Target: thiamine-binding protein domain-containing protein, from the Asgard group

Target sequence: MDNDISPKMKVIAELTYSVIGPESTSVSKYIKKAVKVIDSFSEIKTLHHPMGTIIEADDIDTIFKVVKKGHEALFDEGIQRVMTRLTIDDRRDKTRKMEDKVSALK

Starting nanobody, numbered sequentially along the chain: QVQLQESGGGLVQAGGSLRLSCAASGSIDDIVYAGWYRQAPGKEREFVAAIFSSGRTHYADSVKGRFTISRDNAKNTVYLQMNSLKPEDTAVYYCAVVIFGDVGKLYWGQGTQVTVSS

This is the structural model for those sequences.
Amino acid sequence: MDNDISPKMKVIAELTYSVIGPESTSVSKYIKKAVKVIDSFSEIKTLHHPMGTIIEADDIDTIFKVVKKGHEALFDEGIQRVMTRLTIDDRRDKTRKMEDKVSALK
Amino acid sequence: QVQLQESGGGLVQAGGSLRLSCAASGSIDDIVYAGWYRQAPGKEREFVAAIFSSGRTHYADSVKGRFTISRDNAKNTVYLQMNSLKPEDTAVYYCAVVIFGDVGKLYWGQGTQVTVSS
């Protein structure tokens, strides 16, 4: 019943961190620290997969806040260079009303 | 309530090709992420390839240049084209997807066997 598809502004992001430095054999421990930081945010949903993390949040500001904290956590371990790749899919056309009307027009 | 059905597996000689399909059905909005994983006997399940809704793809190093992941959004189907197959590619291949609005959950298929004979 209910608002099965409540009007929510949902933002989907794909996030990948790459640490660049002298200790390639220890990269996974740095990534795990960033993952723990990301997982500490209760306002997001995440799925971690071997090549990165999928994040779902209610707004884009939350995405940037979370990604920044994860990025900075990598530097806390003496890393000197981090490459962060972030792809954002902001689905404002996916509201309850909008989805219904868009589907009808196709 | 999402169901995944893999198909296209089988026996093939080294150097050959197979195309795996993963059809998603049920209460589905959009597939945000789709991936292929594989598990050989006695080994842990390992990542093979993934594709995001943006079209960005990822591949394990062992399959780069040989495997291509793709999707057909109209059919809610994900494909894995496997070329230049090697005996080391022998495994059960599993499809996995993440659905829009349900990112915390990864849905798995039941797997399809791929056997590459030398």

All structures and binding outcomes here are computed predictions, and experiments could show otherwise.

## Design 1: Val103His

Val103, in the binder's CDR3, nestles among the target's Lys45, Thr46, Ile54 and Glu56. With histidine there, the design scores far below the starting nanobody, which remains the working design. No reliable bound structure emerges. The site probably suits a compact hydrophobic side chain better than a larger, polar ring.

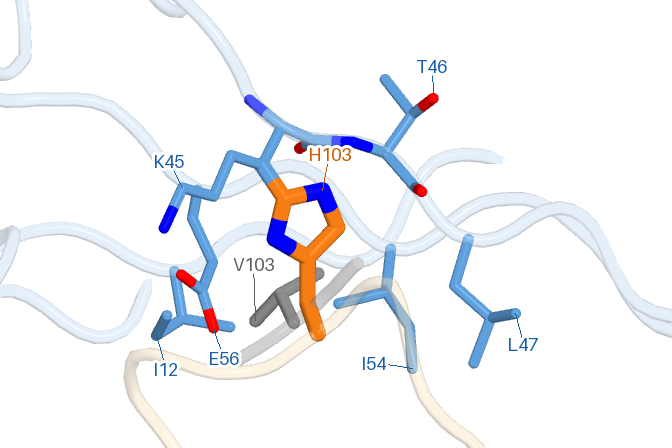
Val103His, with the old side chain gray, the new one orange, and target residues including Lys45, Thr46, Ile54 and Glu56 blue. Only one of the repeated predictions is pictured each time, with dashes for its possible hydrogen bonds; a bond that most other predictions lack is treated as absent in the text.

## Design 2: Tyr59Phe

This edit removes the hydroxyl from CDR2's Tyr59, which only grazes target Met51. Predicted binding is essentially unchanged, and the edit is not kept. Phenylalanine makes the same marginal contact, suggesting that the hydroxyl contributes little.

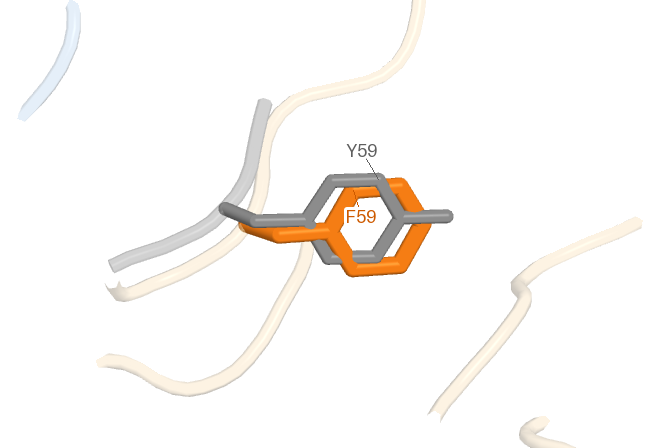
Tyr59Phe, with no target residue near enough to be drawn.

## Design 3: Phe100Asp+Lys105Trp

In CDR3, Phe100 lies against target Lys10, Ile12 and Arg91, while Lys105 just brushes target Leu47. The pair is predicted to be severely damaging and is dropped. The new contacts are too uncertain to read. Replacing an aromatic ring with a carboxylate beside a hydrophobic target residue could be costly, but the bulky tryptophan may also be responsible.

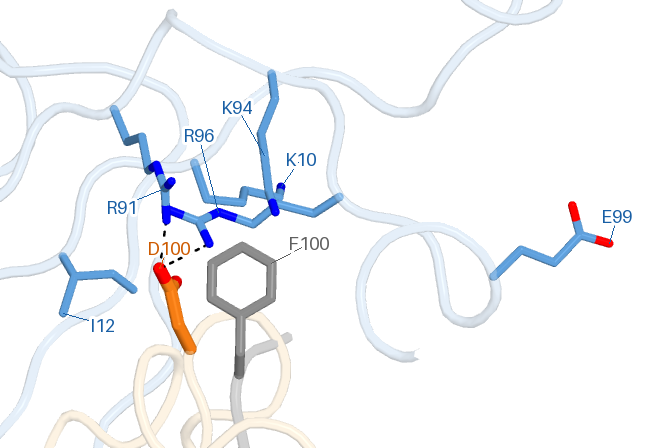
Phe100Asp with target residues including Lys10, Ile12 and Arg91.

## Design 4: Phe52Val+Val103Arg

Phe52 in CDR2 covers target Glu14, His49 and Ile54, and Val103 occupies its site between target Lys45, Thr46, Ile54 and Glu56. Shrinking the first and enlarging the second gives a much poorer predicted binder, so neither edit stays. The nanobody cannot be placed with confidence. A long, charged arginine may not fit the valine's site, though its effect is inseparable from the loss of the ring.

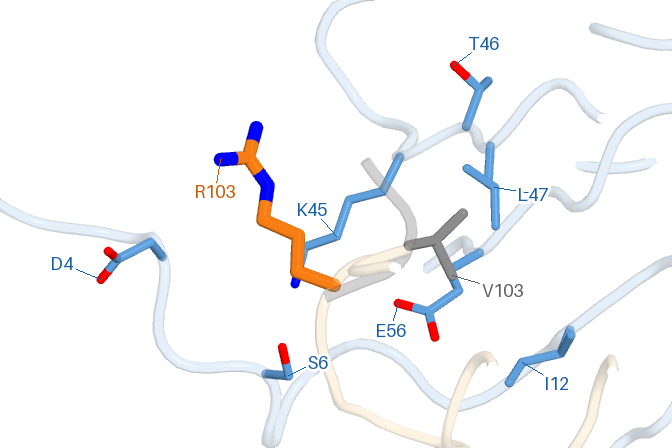
Val103Arg near target Lys45, Thr46, Leu47 and Glu56.

## Design 5: Asp30Tyr+Val103Trp

Aromatic residues replace CDR1's Asp30, which forms a salt bridge with target Arg91, and Val103, which rests on the target strands around Thr46 and Ile54. The design scores far below the working design and is set aside. Its binding mode is unresolved. Tryptophan may be too large despite its hydrophobicity, and removing the charge pair could add to the cost.

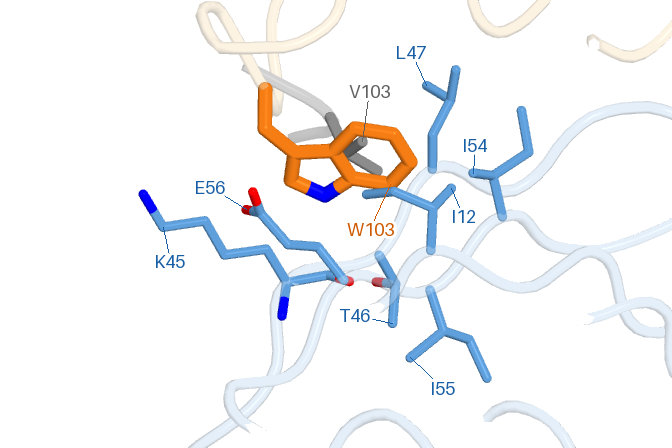
Val103Trp beside target Lys45, Thr46, Ile54 and Glu56.

## Design 6: Gly101Glu

Gly101 in CDR3 hydrogen-bonds through its backbone to target Lys45 and Glu56. Glutamate here is predicted to be highly damaging, so glycine stays. There is no dependable complex to inspect. The loop may need glycine's small size or unusual backbone angles, and repulsion from target Glu56 could be a further penalty.

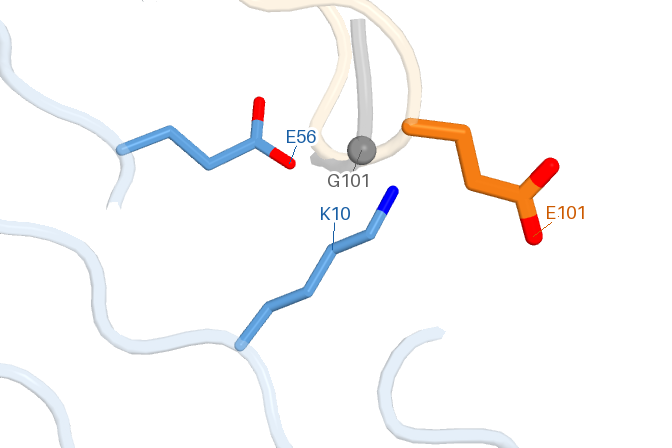
Gly101Glu with target Lys10 and Glu56.

## Design 7: Gly104Leu

Gly104, also in CDR3, makes only glancing contact with target Lys45 and Thr46. Leucine makes the nanobody a far poorer predicted binder and is not adopted. No convincing bound arrangement is found. With so little direct contact to lose, the likely explanation is that glycine lets the loop bend or approach the target closely.

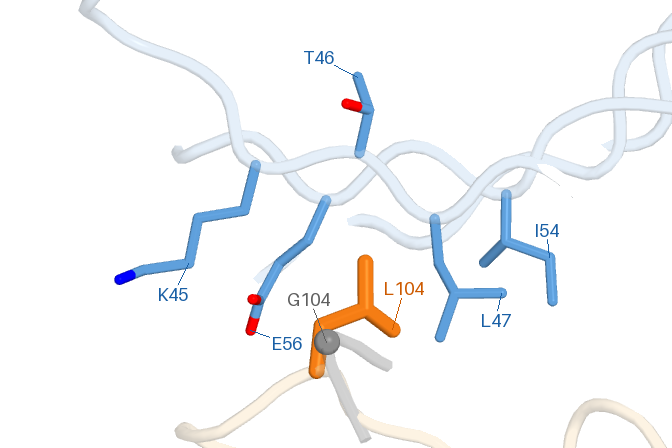
Gly104Leu alongside target Lys45, Thr46 and Leu47.

## Design 8: Phe100Tyr

This edit adds a hydroxyl to the CDR3 ring that sits against target Lys10, Ile12 and Arg91. It is predicted to be advantageous and enters the working design. Tyr100 keeps those contacts and adds a hydrogen bond to the backbone of target Lys10. The gain probably comes from adding a polar anchor while preserving the aromatic packing.

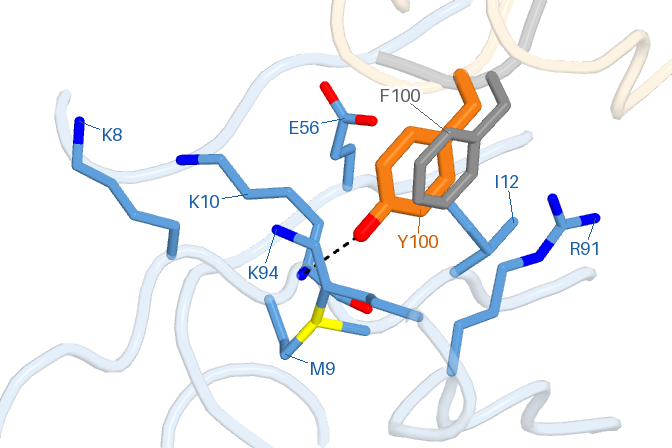
Phe100Tyr among target Met9, Lys10, Ile12 and Arg91.

## Design 9: Arg56Gly

In the working design, CDR2's Arg56 leans on target Arg85, bringing positive charges close together. Glycine is predicted to be tolerated, with no clear gain, so arginine remains. Gly56 has no persistent target contact. Lost packing and relieved repulsion may roughly cancel.

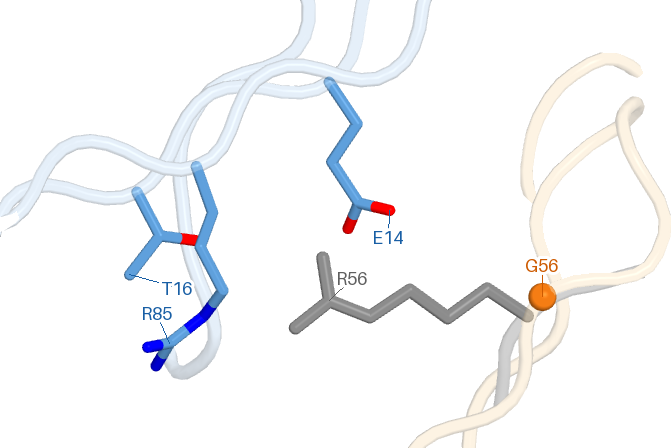
Arg56Gly with target Glu14, Thr16 and Arg85.

## Design 10: Gly101Val

An uncharged, branched residue replaces Gly101, whose backbone now hydrogen-bonds to target Glu56. The result scores far below the working design and is discarded. Its position on the target is uncertain. Since valine and glutamate both fare badly, crowding or backbone strain is a likelier common cause than charge.

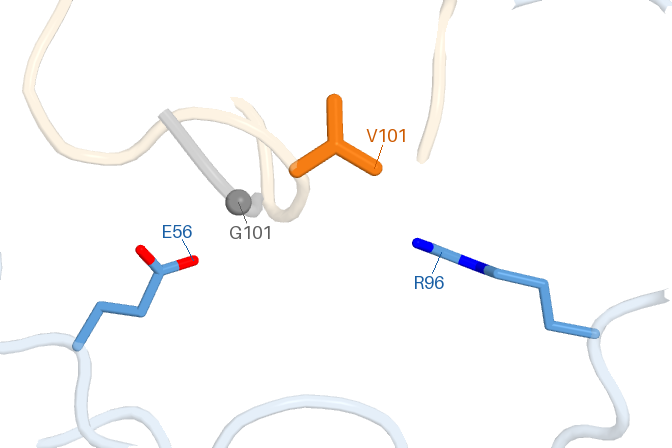
Gly101Val with target Glu56 and Arg96.

## Design 11: Asp29Ser+Phe52Leu

Asp29 in CDR1 has no stable target contact in the working design, while Phe52 presses on target Glu14, His49 and Ile54. Together the edits give a better predicted binder, and both are carried forward.

Ser29 also lacks a steady partner, and Leu52 lies against target Glu14 and Met51. The binder's Ser53 and the backbone of its Ser54 gain hydrogen bonds to target Glu14, while framework Phe47 loses contact with target Met51. The smaller leucine may let CDR2 settle around the glutamate, but neither edit is tested alone.

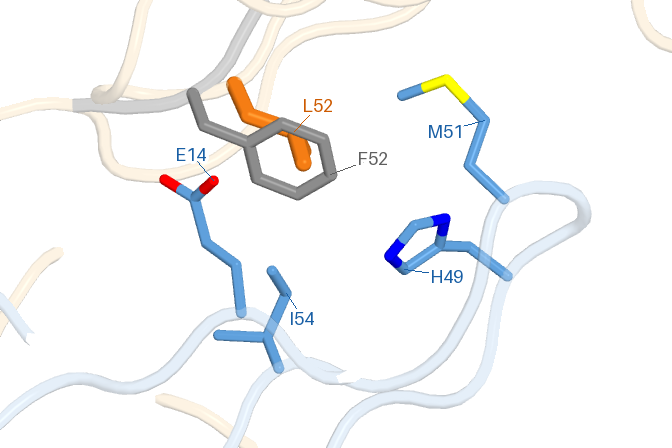
Phe52Leu with target Glu14, His49, Met51 and Ile54.

## Design 12: Val103Leu+Gly104Ser

Val103 contacts target Lys45, Thr46, Ile54 and Glu56, with a backbone hydrogen bond to the last. Gly104 skims target Thr46 and Leu47. Enlarging both a little is predicted to be very damaging, and the working design stands. The complex is too uncertain to show why. Either edit could disturb a closely fitted loop, consistent with the earlier single edits at these positions.

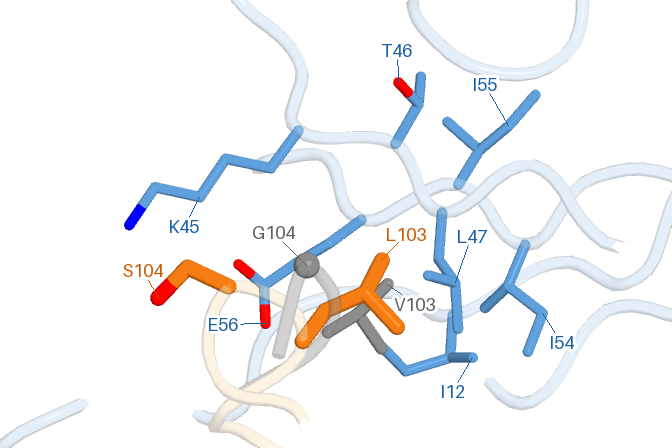
Val103Leu+Gly104Ser near target Lys45, Thr46, Leu47, Ile54 and Glu56.

## Design 13: Ala50Ile

Ala50 in CDR2 scarcely reaches target Met51. With isoleucine, the design scores about level with the working design, so alanine is retained. Ile50 packs against target His49 and Met51, and the binder's Tyr33 gains contact with target Leu47. The contacts do not explain why this extra packing brings no benefit.

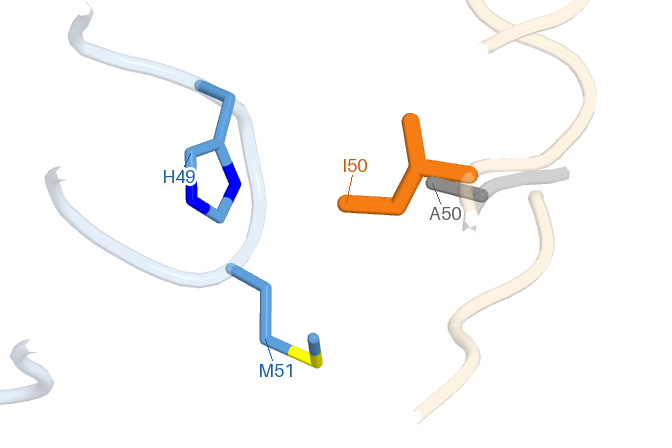
Ala50Ile with target His49 and Met51.

## Design 14: Ser53Tyr

Ser53 in CDR2 hydrogen-bonds to target Glu14 through both side chain and backbone. The tyrosine version scores above the working design and replaces it. Tyr53 gives up the side-chain bond, keeps the backbone bond and rests against target Ile12 and Asp89. Framework Phe47 also regains target Met51. The broader packing probably outweighs the lost hydrogen bond.

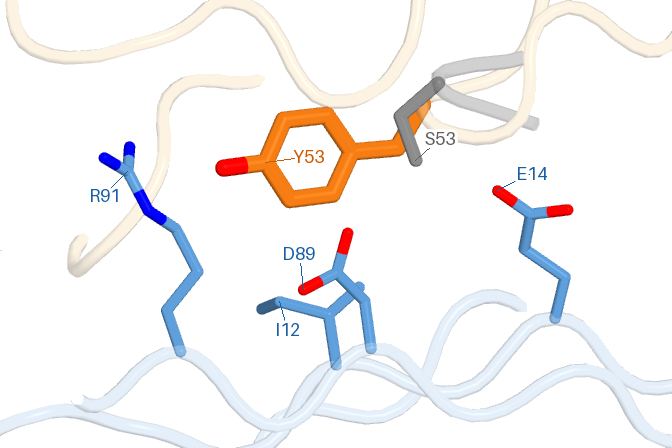
Ser53Tyr with target Ile12, Glu14, Asp89 and Arg91.

## Design 15: Leu52Lys+Gly104Thr

Leu52 now sits against target Glu14, and Gly104 lightly touches target Lys45 and Thr46. The edited nanobody is a much poorer predicted binder and is not kept. No trustworthy structure shows whether lysine pairs with the glutamate. Threonine may distort CDR3, as suspected for leucine at 104, or lysine may be costly to bury.

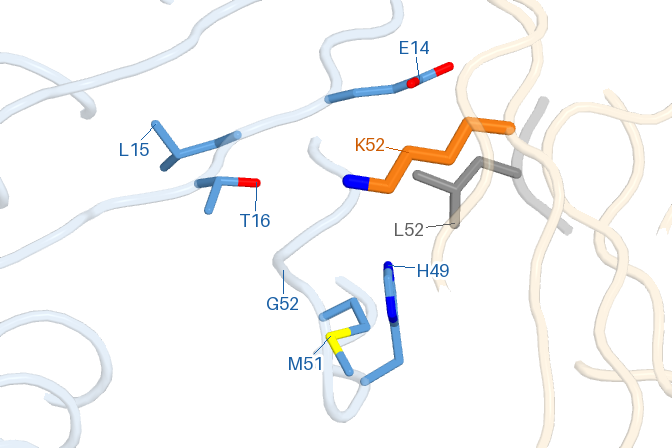
Leu52Lys near target Glu14, Thr16, His49 and Met51.

## Design 16: Tyr100Phe

Tyr100 now lies against target Met9, Lys10 and Ile12 and hydrogen-bonds to the Lys10 backbone. Restoring phenylalanine scores below the working design, so tyrosine stays. Phe100 contacts target Ile12 and Arg91, without the hydrogen bond. Elsewhere, the binder's Leu52 gains target His49 and Met51, while its Val32 loses target Ile12 and its Phe47 loses target Met51. The reversal supports the idea that the hydroxyl helps seat the nanobody.

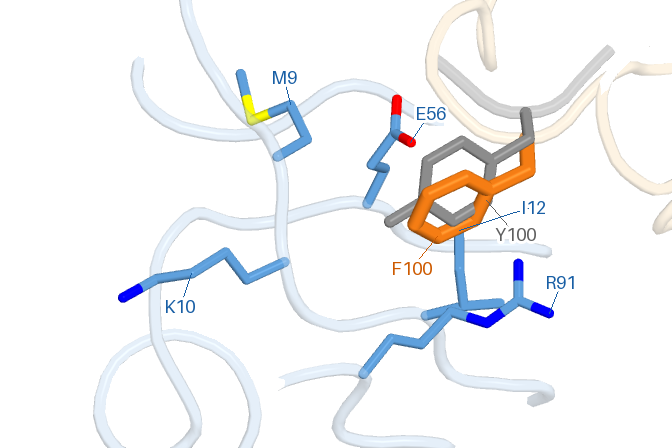
Tyr100Phe with target Met9, Lys10, Ile12 and Arg91.

## Final design

The best overall is design 14, carrying Asp29Ser+Phe52Leu+Ser53Tyr+Phe100Tyr. It is a far better predicted binder than the starting nanobody, with a confidently modelled interface.

Final sequence: QVQLQESGGGLVQAGGSLRLSCAASGSISDIVYAGWYRQAPGKEREFVAAILYSGRTHYADSVKGRFTISRDNAKNTVYLQMNSLKPEDTAVYYCAVVIYGDVGKLYWGQGTQVTVSS

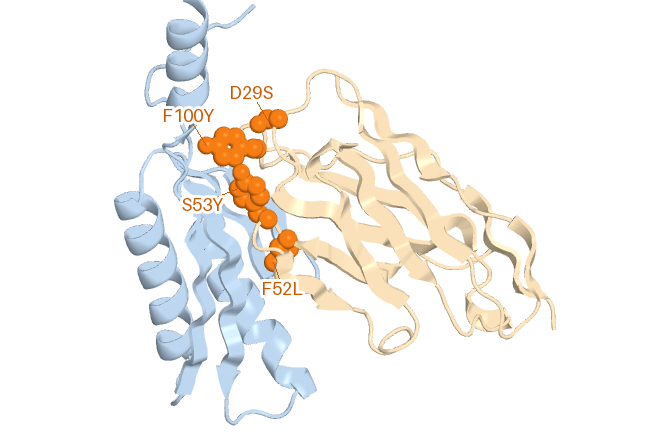
The final complex, with the target pale blue, the binder pale orange and side chains that differ from the start as orange spheres.

## What the target wants

In CDR3, the predictions favor tyrosine at 100, which combines packing on target Met9, Lys10 and Ile12 with a hydrogen bond to the target backbone. They also favor glycine at 101 and 104 and a compact valine at 103, with the backbones of 101 and 103 bonded to target Glu56.

In CDR2, they favor tyrosine at 53 against target Ile12 and Asp89, with hydrogen bonds from binder positions 53 and 54 to target Glu14. Leucine at 52 is supported only together with serine at 29. The edits tried at 50, 56 and 59 make little difference.

Around these loops, the binder's Asp30 pairs with target Arg91, and its Val32, Tyr33, Phe47, His58 and Val98 cover target Ile12, Leu47, His49, Pro50, Met51 and Ile54, though no design isolates their contributions.

The predictions argue most strongly against larger residues at binder positions 101, 103 and 104, and against Phe100Asp+Lys105Trp. Contact alone is an incomplete guide: Gly104 hardly touches the target yet appears important, whereas extra packing at 50 brings no predicted gain.